Mutations in an antibody Fv directed at an archaeal thioredoxin

Target, thioredoxin from Archaea: MLHLNSSNFYEVLNKYPLVVVDFWAEWCMPCRALEPILESIFKKYAGKAIFAKLNVDDEPEIASRGGITNIPTIIVYGNGKEVERFVGFSPFTIYGLEEALRRLSRW

Starting Fv, with heavy and light chains each numbered sequentially: VH: QVQLVQSGAEVAKPGTSVKLSCKASGYTGPITGLQWVKQRPGQGLEWIGTIRPVLRIIGYAQKFQGKATLTADKSSKTVYMHLSSLASEDSAVYYCARRGTRKGKRTLYWGQGTSVTVSS VL: DIVMTQSHLSMSTSLGDPVSITCKASQDISTILAWYQQKPGQSPRRLIYSSSKRIIGVPDRFTGSGAGTDFTFTISSVQAEDLAVYYCQQLSDYTQTFGGGTKLEIK

Modelled complex:
């Protein structure tokens, strides 16, 4: 997955029509548990969606502007705008993300 | 260019309390995590706790629960540590440290340390 | 709390020789460990994060390795300015505990 920072965050969101961003931190055990699941989903959508990560400790201003108050948080961006948000590590997050990608990846 | 500036040395009587402060010299954005570290003379580093104001999480070492209280003032962007019921074992240097980035790479900013002396 | 153990309180070495300092965690912390140097009268300095990644400006002679519970910090060729106490710190959960420290001495 792509690593986002202040130099590439808006570039990536503007370049690609469908971007999934995982907001995480190292001290967040649920965030680390979610990562391999996101990698599996990413492989299914290679060429259709960009999967990326943003470390909230490294990029606090981006996280703050995105309204990140809990982690993990998954935001789906369509054409540079937030279209879906999933908070926490749960089956609803995983199921919701896959359902959103099926709907949005139809172009 | 970012430095953490800590409040000045404290001399206090046993049974009283002190409030230490830590603030960045320049602005570096929201405080995602700031830790406090204790060091007695000739002793090692002890982690006291970490405050994460954006996510509203505070973690303490078990040894310091009830001894230390961490707070943050968003308007002044200052982090405070309150030490209660002071005793001789609380005489130490107290450091604050905060994550940051420089040239896209991780770094850690440290304060200069604040000496607390508990005398009776 | 996660206990970090540095088994040697001190180590003696000669200038130009390699030295390795070990740290053991009481539970699996993945690679989420930092190494610090503290010279007399100074604030600590982080040298290594994520077990093996150097902080910017840290010389190449400082390396780290390990995952899980066993970690090693190595100075490949000790120089006079390397005389210090070295600490490990785990950062894998809401707590962030230090090891007891290892003092490096010159013979």
């Amino acid at each position: 997955m792509l690593h986002l920072n202040s130099s590439n965050f808006y570039e990536v969101l503007n370049k690609y029509p469908l971007v999934v961003v995982d907001f995480w931190a190292e001290w967040c055990m649920p965030c680390r548990a979610l990562e391999p699941i996101l990698e599996s989903i990413f492989k299914k959508y290679a060429g259709k969606a960009i999967f990326a990560k943003l470390n909230v400790d490294d990029e606090p201003e981006i996280a703050s502007r995105g309204g990140i108050t809990n982690i993990p948080t998954i935001i789906v961006y369509g054409n540079g705008k937030e279209v879906e948000r999933f908070v926490g590590f749960s089956p609803f997050t995983i199921y919701g993300l896959e359902e959103a990608l099926r709907r949005l990846s139809r172009w | 260019q970012v430095q953490l500036v800590q409040s000045g040395a404290e001399v206090a009587k046993p049974g009283t309390s002190v409030k230490l402060s830590c603030k960045a010299s320049g602005y570096t954005g929201p405080i995602t995590g700031l830790q406090w570290v204790k060091q007695r003379p000739g002793q090692g580093l002890e982690w006291i706790g970490t405050i994460r104001p954006v996510l509203r999480i505070i973690g303490y070492a078990q040894k310091f629960q009830g001894k230390a209280t961490l707070t943050a003032d968003k308007s002044s962007k200052t982090v405070y540590m309150h030490l209660s019921s002071l005793a001789s074992e609380d005489s130490a240097v107290y450091y604050c440290a905060r994550r940051g980035t420089r040239k896209g790479k991780r770094t850690l900013y440290w304060g200069q340390g604040t000496s607390v002396t508990v005398s009776s | 709390d996660i206990v970090m153990t540095q088994s040697h309180l001190s180590m003696s070495t000669s200038l130009g020789d390699p030295v390795s300092i070990t740290c053991k965690a009481s539970q699996d912390i993945s690679t989420i460990l930092a190494w610090y140097q503290q010279k007399p009268g100074q604030s600590p300095r982080r040298l290594i994060y994520s077990s093996s990644k150097r902080i910017i400006g840290v010389p190449d002679r400082f390396t780290g390795s390990g995952a899980g519970t066993d970690f090693t910090f190595t100075i490949s060729s000790v120089q006079a300015e390397d005389l210090a106490v070295y600490y490990c710190q785990q950062l894998s959960d809401y707590t962030q505990t230090f090891g007891g420290g290892t003092k490096l001495e010159i013979k």

All structures and binding outcomes described here were computed, and none was measured.

Trial 1. Heavy P30I brought a predicted improvement in binding. In the first heavy-chain loop, CDR-H1, proline had rested against target P60 and E61, whereas isoleucine made no steady contact. In CDR-H3, however, heavy T101 gained packing against target P60 and heavy K105 against target D58. The benefit may therefore have been indirect, with the loops settling differently once the rigid proline was gone. This variant became the current lead.

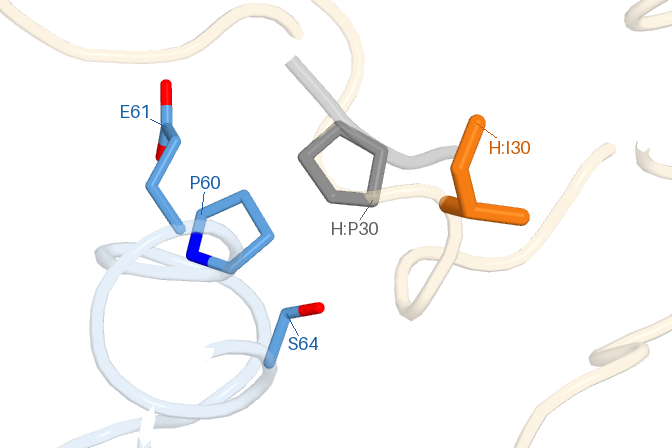
Heavy P30I near target P60, E61 and S64, with the old side chain gray, the new one orange and target residues blue. Each close-up shows one of several predicted models, with close polar atoms joined by dashes; the text counts only contacts that most of the models share.

Trial 2. With heavy I57T, predicted binding worsened. The CDR-H2 isoleucine had lain against the indole ring of target W27, which the smaller, more polar threonine only grazed. Heavy T101 shifted from target P60 to D58, and heavy K105 lost its contact with D58. Reduced nonpolar cover for the tryptophan, with no evident compensation in this background, was a plausible cause. The mutation was set aside.

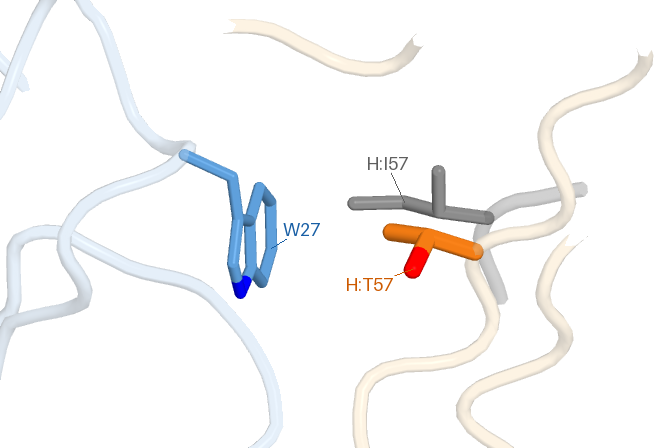
Heavy I57T beside target W27.

Trial 3. The computed effect of heavy R99Y on affinity was strongly detrimental. From CDR-H3, the arginine had formed salt bridges with target D57 and D58, while tyrosine found no stable partner. Heavy R52 picked up a salt bridge to target D57, but this did not make good the loss. The acidic loop appeared to call for a positive charge at position 99, and the current lead kept its arginine.

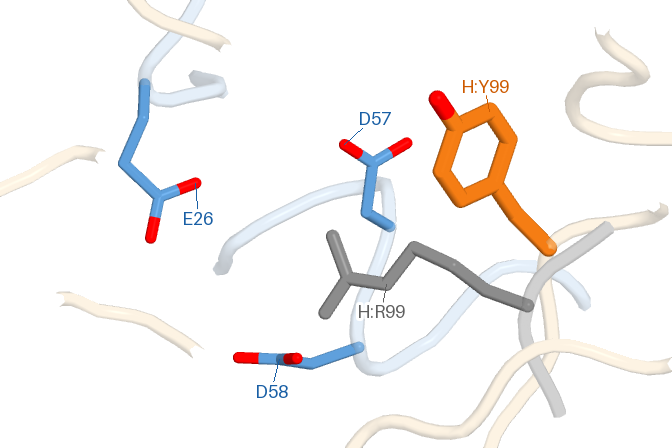
Heavy R99Y with target E26, D57 and D58.

Trial 4. The double mutant heavy R52A/light S92D was classified as sharply affinity-reducing in the prediction. Heavy R52 had packed against target W27, and light S92, in CDR-L3, had made a backbone hydrogen bond to target R32. The variant could not be placed reliably on the target, so its contacts were unknown and the loss could not be divided between the mutations. Neither was retained.

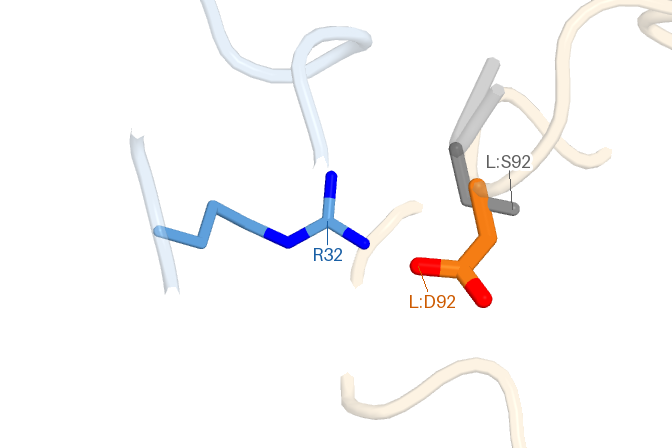
Light S92D near target R32, with the variant superimposed on the pose of the earlier design.

Trial 5. Through heavy T32G/heavy I57T/light Y94L, the modelled interaction was reinforced. Heavy G32 and T57 only brushed target P60 and W27, respectively, where their predecessors had packed. Light L94, by contrast, settled against target W27, which tyrosine had scarcely reached in the current lead. Heavy R52 gained a salt bridge to target D57, heavy V54 packed against target S64, and heavy R99 hydrogen-bonded to target N55, while the two contacts gained in trial 1 disappeared. Leucine may have replaced the cover on the tryptophan that I57T gave up, although no mutation could be credited individually. All three were carried forward, including one that had been unfavorable alone.

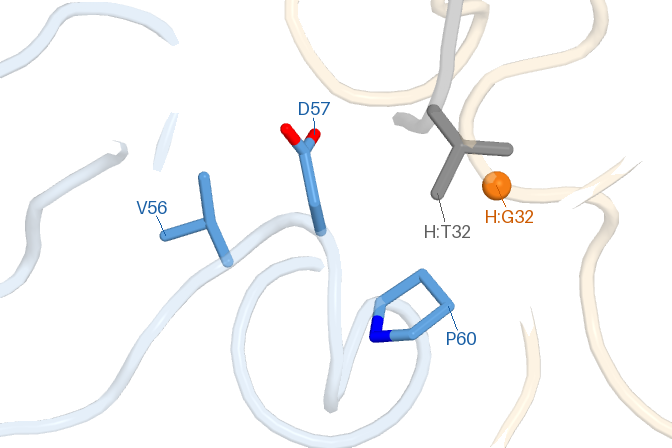
Heavy T32G with target V56, D57 and P60.

Trial 6. Heavy R99K produced essentially no change in predicted binding. Lysine preserved the salt bridges that arginine now made to target E26 and D58, and exchanged the hydrogen bond to target N55 for packing against D57. Set beside the tyrosine result, this suggested that positive charge on a long, flexible side chain mattered more than the guanidinium group itself. The current lead stayed as it was.

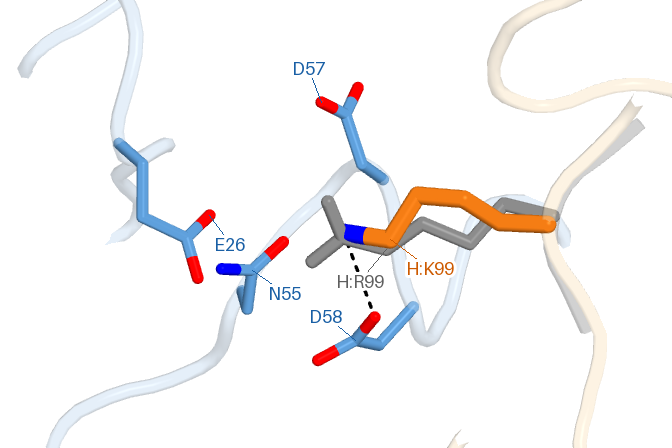
Heavy R99K among target E26, N55, D57 and D58.

Trial 7. With heavy R52K/heavy L55I/light S92H, computed binding weakened. Heavy K52 reproduced the arginine's contacts with target W27 and D57. Heavy I55, in CDR-H2, still lay against target W27, T69 and I71 but traded I68 for V56. Light H92 kept the backbone hydrogen bond to target R32 and added packing and a further hydrogen bond. These largely preserved or enriched contacts did not explain the decline, and the variant was dropped.

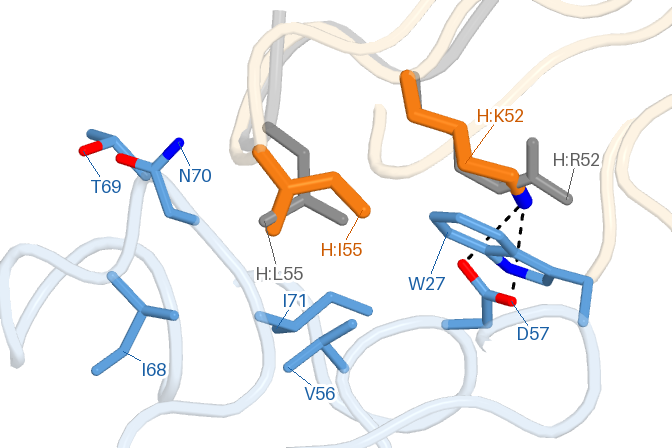
Heavy L55I/R52K with target W27, V56, D57, I68, T69, N70 and I71.

Trial 8. The expected effect of light S92D on affinity was severely detrimental. Aspartate retained the backbone hydrogen bond to target R32 and even added a salt bridge. Elsewhere, heavy I30, V54 and L55 lost packing against target E61, S64 and I68, respectively, while heavy Y27 and I31 found new contacts on the target helix spanning P60 to S64. The new ion pair may have pulled the Fv into a poorer fit, or failed to repay the cost of desolvating a carboxylate near an acidic surface. Serine was kept.

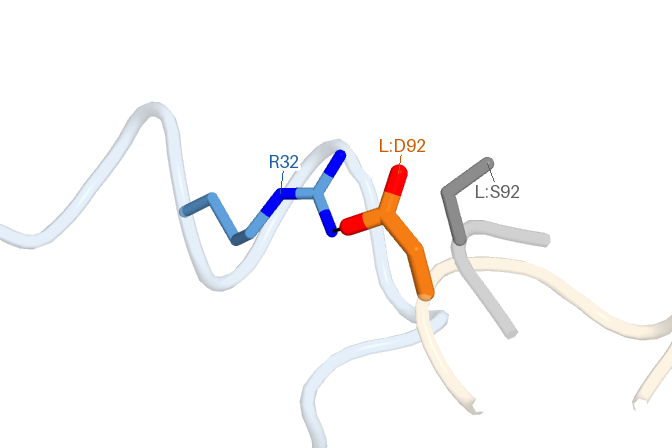
Light S92D beside target R32.

Trial 9. Heavy R106Y was classed as affinity-reducing by the prediction. This second CDR-H3 arginine had formed salt bridges with target E26 and D58, whereas tyrosine made only glancing contact with D58. Heavy R99 also lost its hydrogen bond to target N55. The acidic cluster seemed to favor a second cation, although the penalty was smaller than it had been for tyrosine at position 99. The mutation was not adopted.

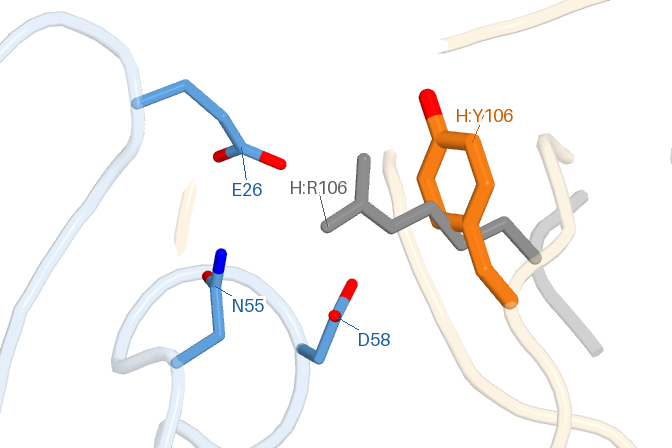
Heavy R106Y with target E26, N55 and D58.

Trial 10. Under heavy G29Y/heavy L55D, the modelled interaction was badly undermined. Heavy G29 had hardly touched target E61, but heavy L55 had nestled among target W27, I68, T69 and I71. No trustworthy binding orientation emerged for the variant. A carboxylate would be expected to suit that largely nonpolar patch poorly, though replacing glycine with a bulky ring could also have disturbed CDR-H1. Both mutations were discarded.

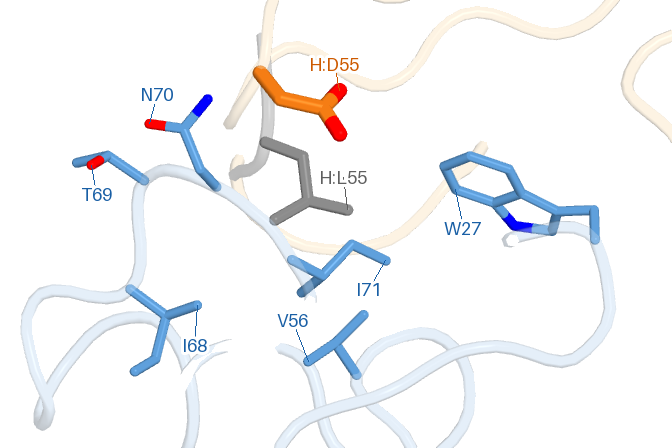
Heavy L55D with target W27, V56, I68, T69, N70 and I71.

Trial 11. Heavy R52Y/light D93N yielded a gain in predicted binding. Tyrosine gave up the salt bridge to target D57, but packed against both D57 and W27 and formed a hydrogen bond to W27. Light N93, like the aspartate before it, lay at the fringe of target W27. A ring bearing a hydroxyl appeared well matched to this junction of aromatic and polar surface, and removing a negative charge near an acidic target may also have helped. The pair, whose effects were not separated, entered the current lead.

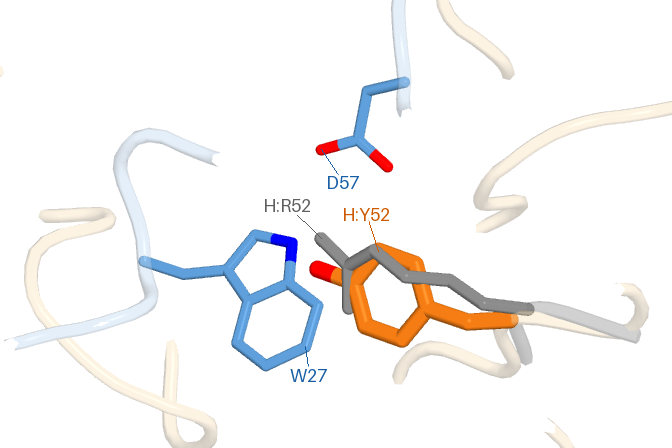
Heavy R52Y with target W27 and D57.

Trial 12. With heavy G29H/heavy Y52K, predicted binding fell steeply. Histidine packed against target E61 and hydrogen-bonded to it, where glycine had made little contact. Lysine stayed against target W27 and restored the salt bridge to D57, but lacked the tyrosine's hydrogen bond to W27. The result was consistent with a preference for tyrosine over a cation at position 52, although the loss of glycine could have contributed. The current lead was unchanged.

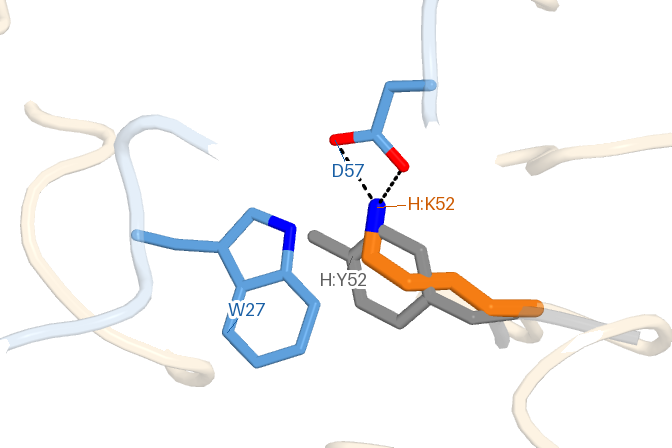
Heavy Y52K with target W27 and D57.

Trial 13. For heavy G29Q/heavy Y52W/light Q96A, the computed effect on affinity was detrimental. Heavy W52 still packed against target W27 but hydrogen-bonded to D57 instead. Heavy Q29 reached target S64, and light A96 lost the glutamine's marginal contact with target W27. Heavy Y27, T28 and I31 engaged the target helix, while heavy I30 left target E61 and heavy V54 left P60 and A63. This rearrangement may have been a poor exchange, but no single mutation could be blamed, and none was kept.

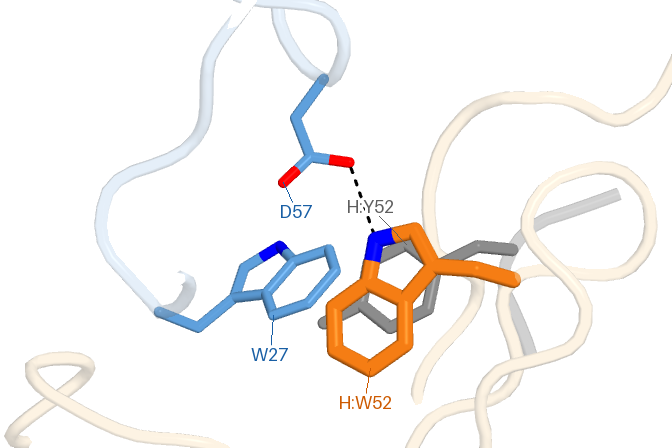
Heavy Y52W with target W27 and D57.

Trial 14. The prediction placed heavy G29R/light S92D in the strongly affinity-reducing class. Heavy R29 found no lasting partner, despite the nearby target E61. Light D92 formed a salt bridge with target R32, this time without the backbone hydrogen bond, and heavy I30 and V54 lost packing against the target helix. The loss resembled that seen with light S92D alone, so the part played by the arginine was uncertain. The variant was rejected.

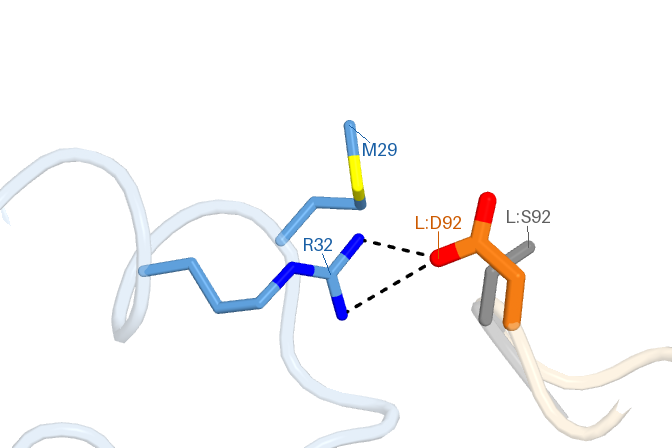
Light S92D near target M29 and R32.

Trial 15. Owing to heavy L55F/heavy R99Q/light L94Y, the modelled interaction was greatly weakened. Heavy F55 kept the leucine's contacts and added target V56 and N70, and light Y94 still packed against target W27. Heavy Q99 hydrogen-bonded to target D58 but could not reproduce the salt bridges to E26, D57 and D58. Heavy Y52 also slipped off target D57, and heavy V54 off P60 and A63. The missing charge was a likely contributor, in keeping with trials 3 and 6. The current lead stood.

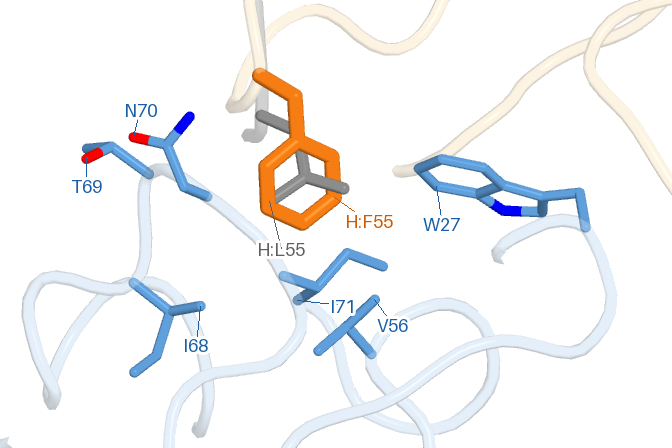
Heavy L55F, from the variant with heavy R99Q/light L94Y, among target W27, V56, I68, T69, N70 and I71.

Trial 16. Heavy L55F/light S92D/light N93K led to a large loss of predicted binding. Heavy F55 again spread over more of the target than leucine had, light D92 added a salt bridge to its backbone hydrogen bond with target R32, and light K93 only skimmed target W27 and M29. Heavy I30 and V54 lost packing against the target helix, as in other variants bearing light D92. Because that aspartate had been damaging alone, the trial said little about phenylalanine or lysine. Nothing was carried forward.

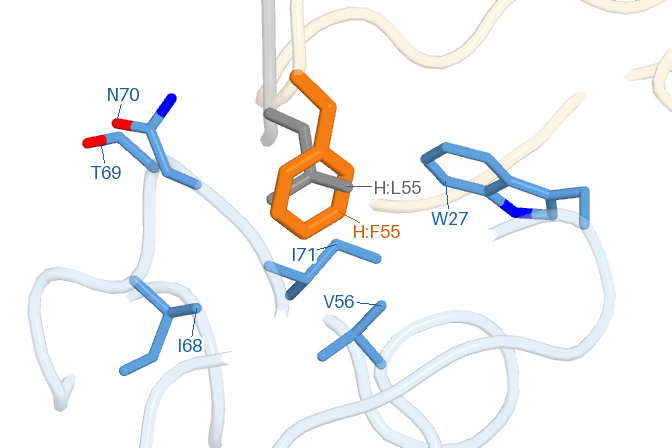
Heavy L55F, from the variant with light S92D/N93K, among target W27, V56, I68, T69, N70 and I71.

Trial 17. With heavy L55S/heavy R106K/light Q96F, computed binding worsened markedly. Heavy S55 lost the leucine's packing against target W27 and I71 and merely grazed I68 and T69. Heavy K106 maintained the salt bridges to target E26 and D58, and light F96 gained packing against target W27, although heavy R99 lost its hydrogen bond to target N55. The vacated nonpolar patch was the most plausible cause, but it was not tested separately. The current lead was retained.

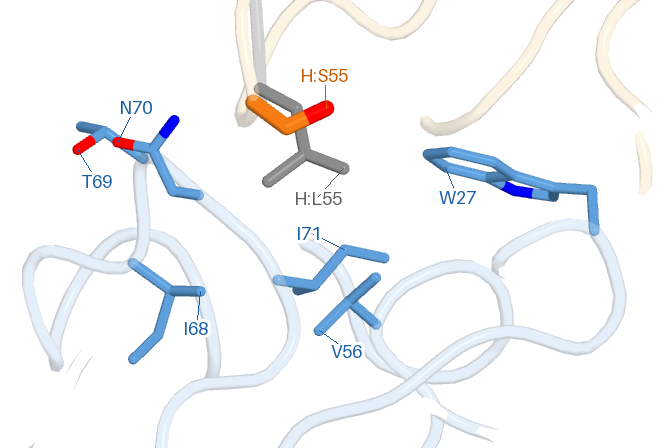
Heavy L55S with target W27, V56, I68, T69, N70 and I71.

The best design overall was that of trial 11, carrying heavy P30I/T32G/R52Y/I57T and light D93N/Y94L. Its interface was modelled with confidence, and it was predicted to bind far better than the starting Fv.

Final sequence: VH: QVQLVQSGAEVAKPGTSVKLSCKASGYTGIIGGLQWVKQRPGQGLEWIGTIYPVLRTIGYAQKFQGKATLTADKSSKTVYMHLSSLASEDSAVYYCARRGTRKGKRTLYWGQGTSVTVSS VL: DIVMTQSHLSMSTSLGDPVSITCKASQDISTILAWYQQKPGQSPRRLIYSSSKRIIGVPDRFTGSGAGTDFTFTISSVQAEDLAVYYCQQLSNLTQTFGGGTKLEIK

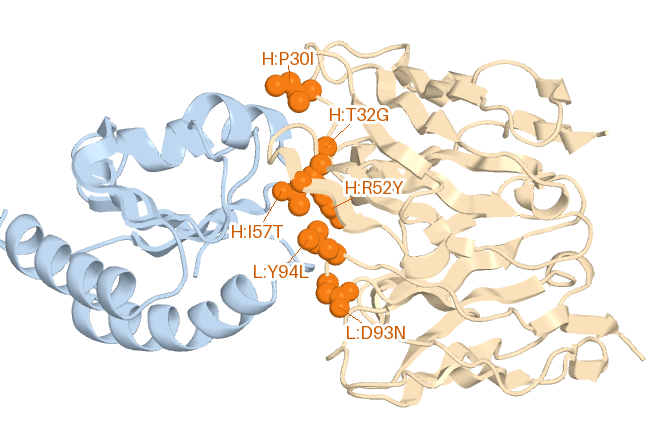
The final complex, with the target pale blue, the binder pale orange and the side chains that differ from the start shown as orange spheres.

The predictions favored a binder that met the acidic cluster of target E26, D57 and D58 with two cations, at heavy 99 and 106. Lysine served as well as arginine at 99, while tyrosine was unfavorable at both. Around target W27, the best combination was tyrosine at heavy 52, leucine at light 94 and leucine at heavy 55, which also covered target I68, T69 and I71. Heavy I30 and V54 supplied nonpolar packing against the helix from target P60 to S64, while light I32 lay against target E26 and R32, and light S92 held R32 through a backbone hydrogen bond.

The predictions argued most clearly against aspartate at light 92, despite its salt bridge, and against removing the charge at heavy 99. Every variant that replaced heavy L55 or G29 also fared worse, though always in combination with other mutations. Additional contacts at one position were a poor guide to predicted affinity, particularly when packing was lost elsewhere.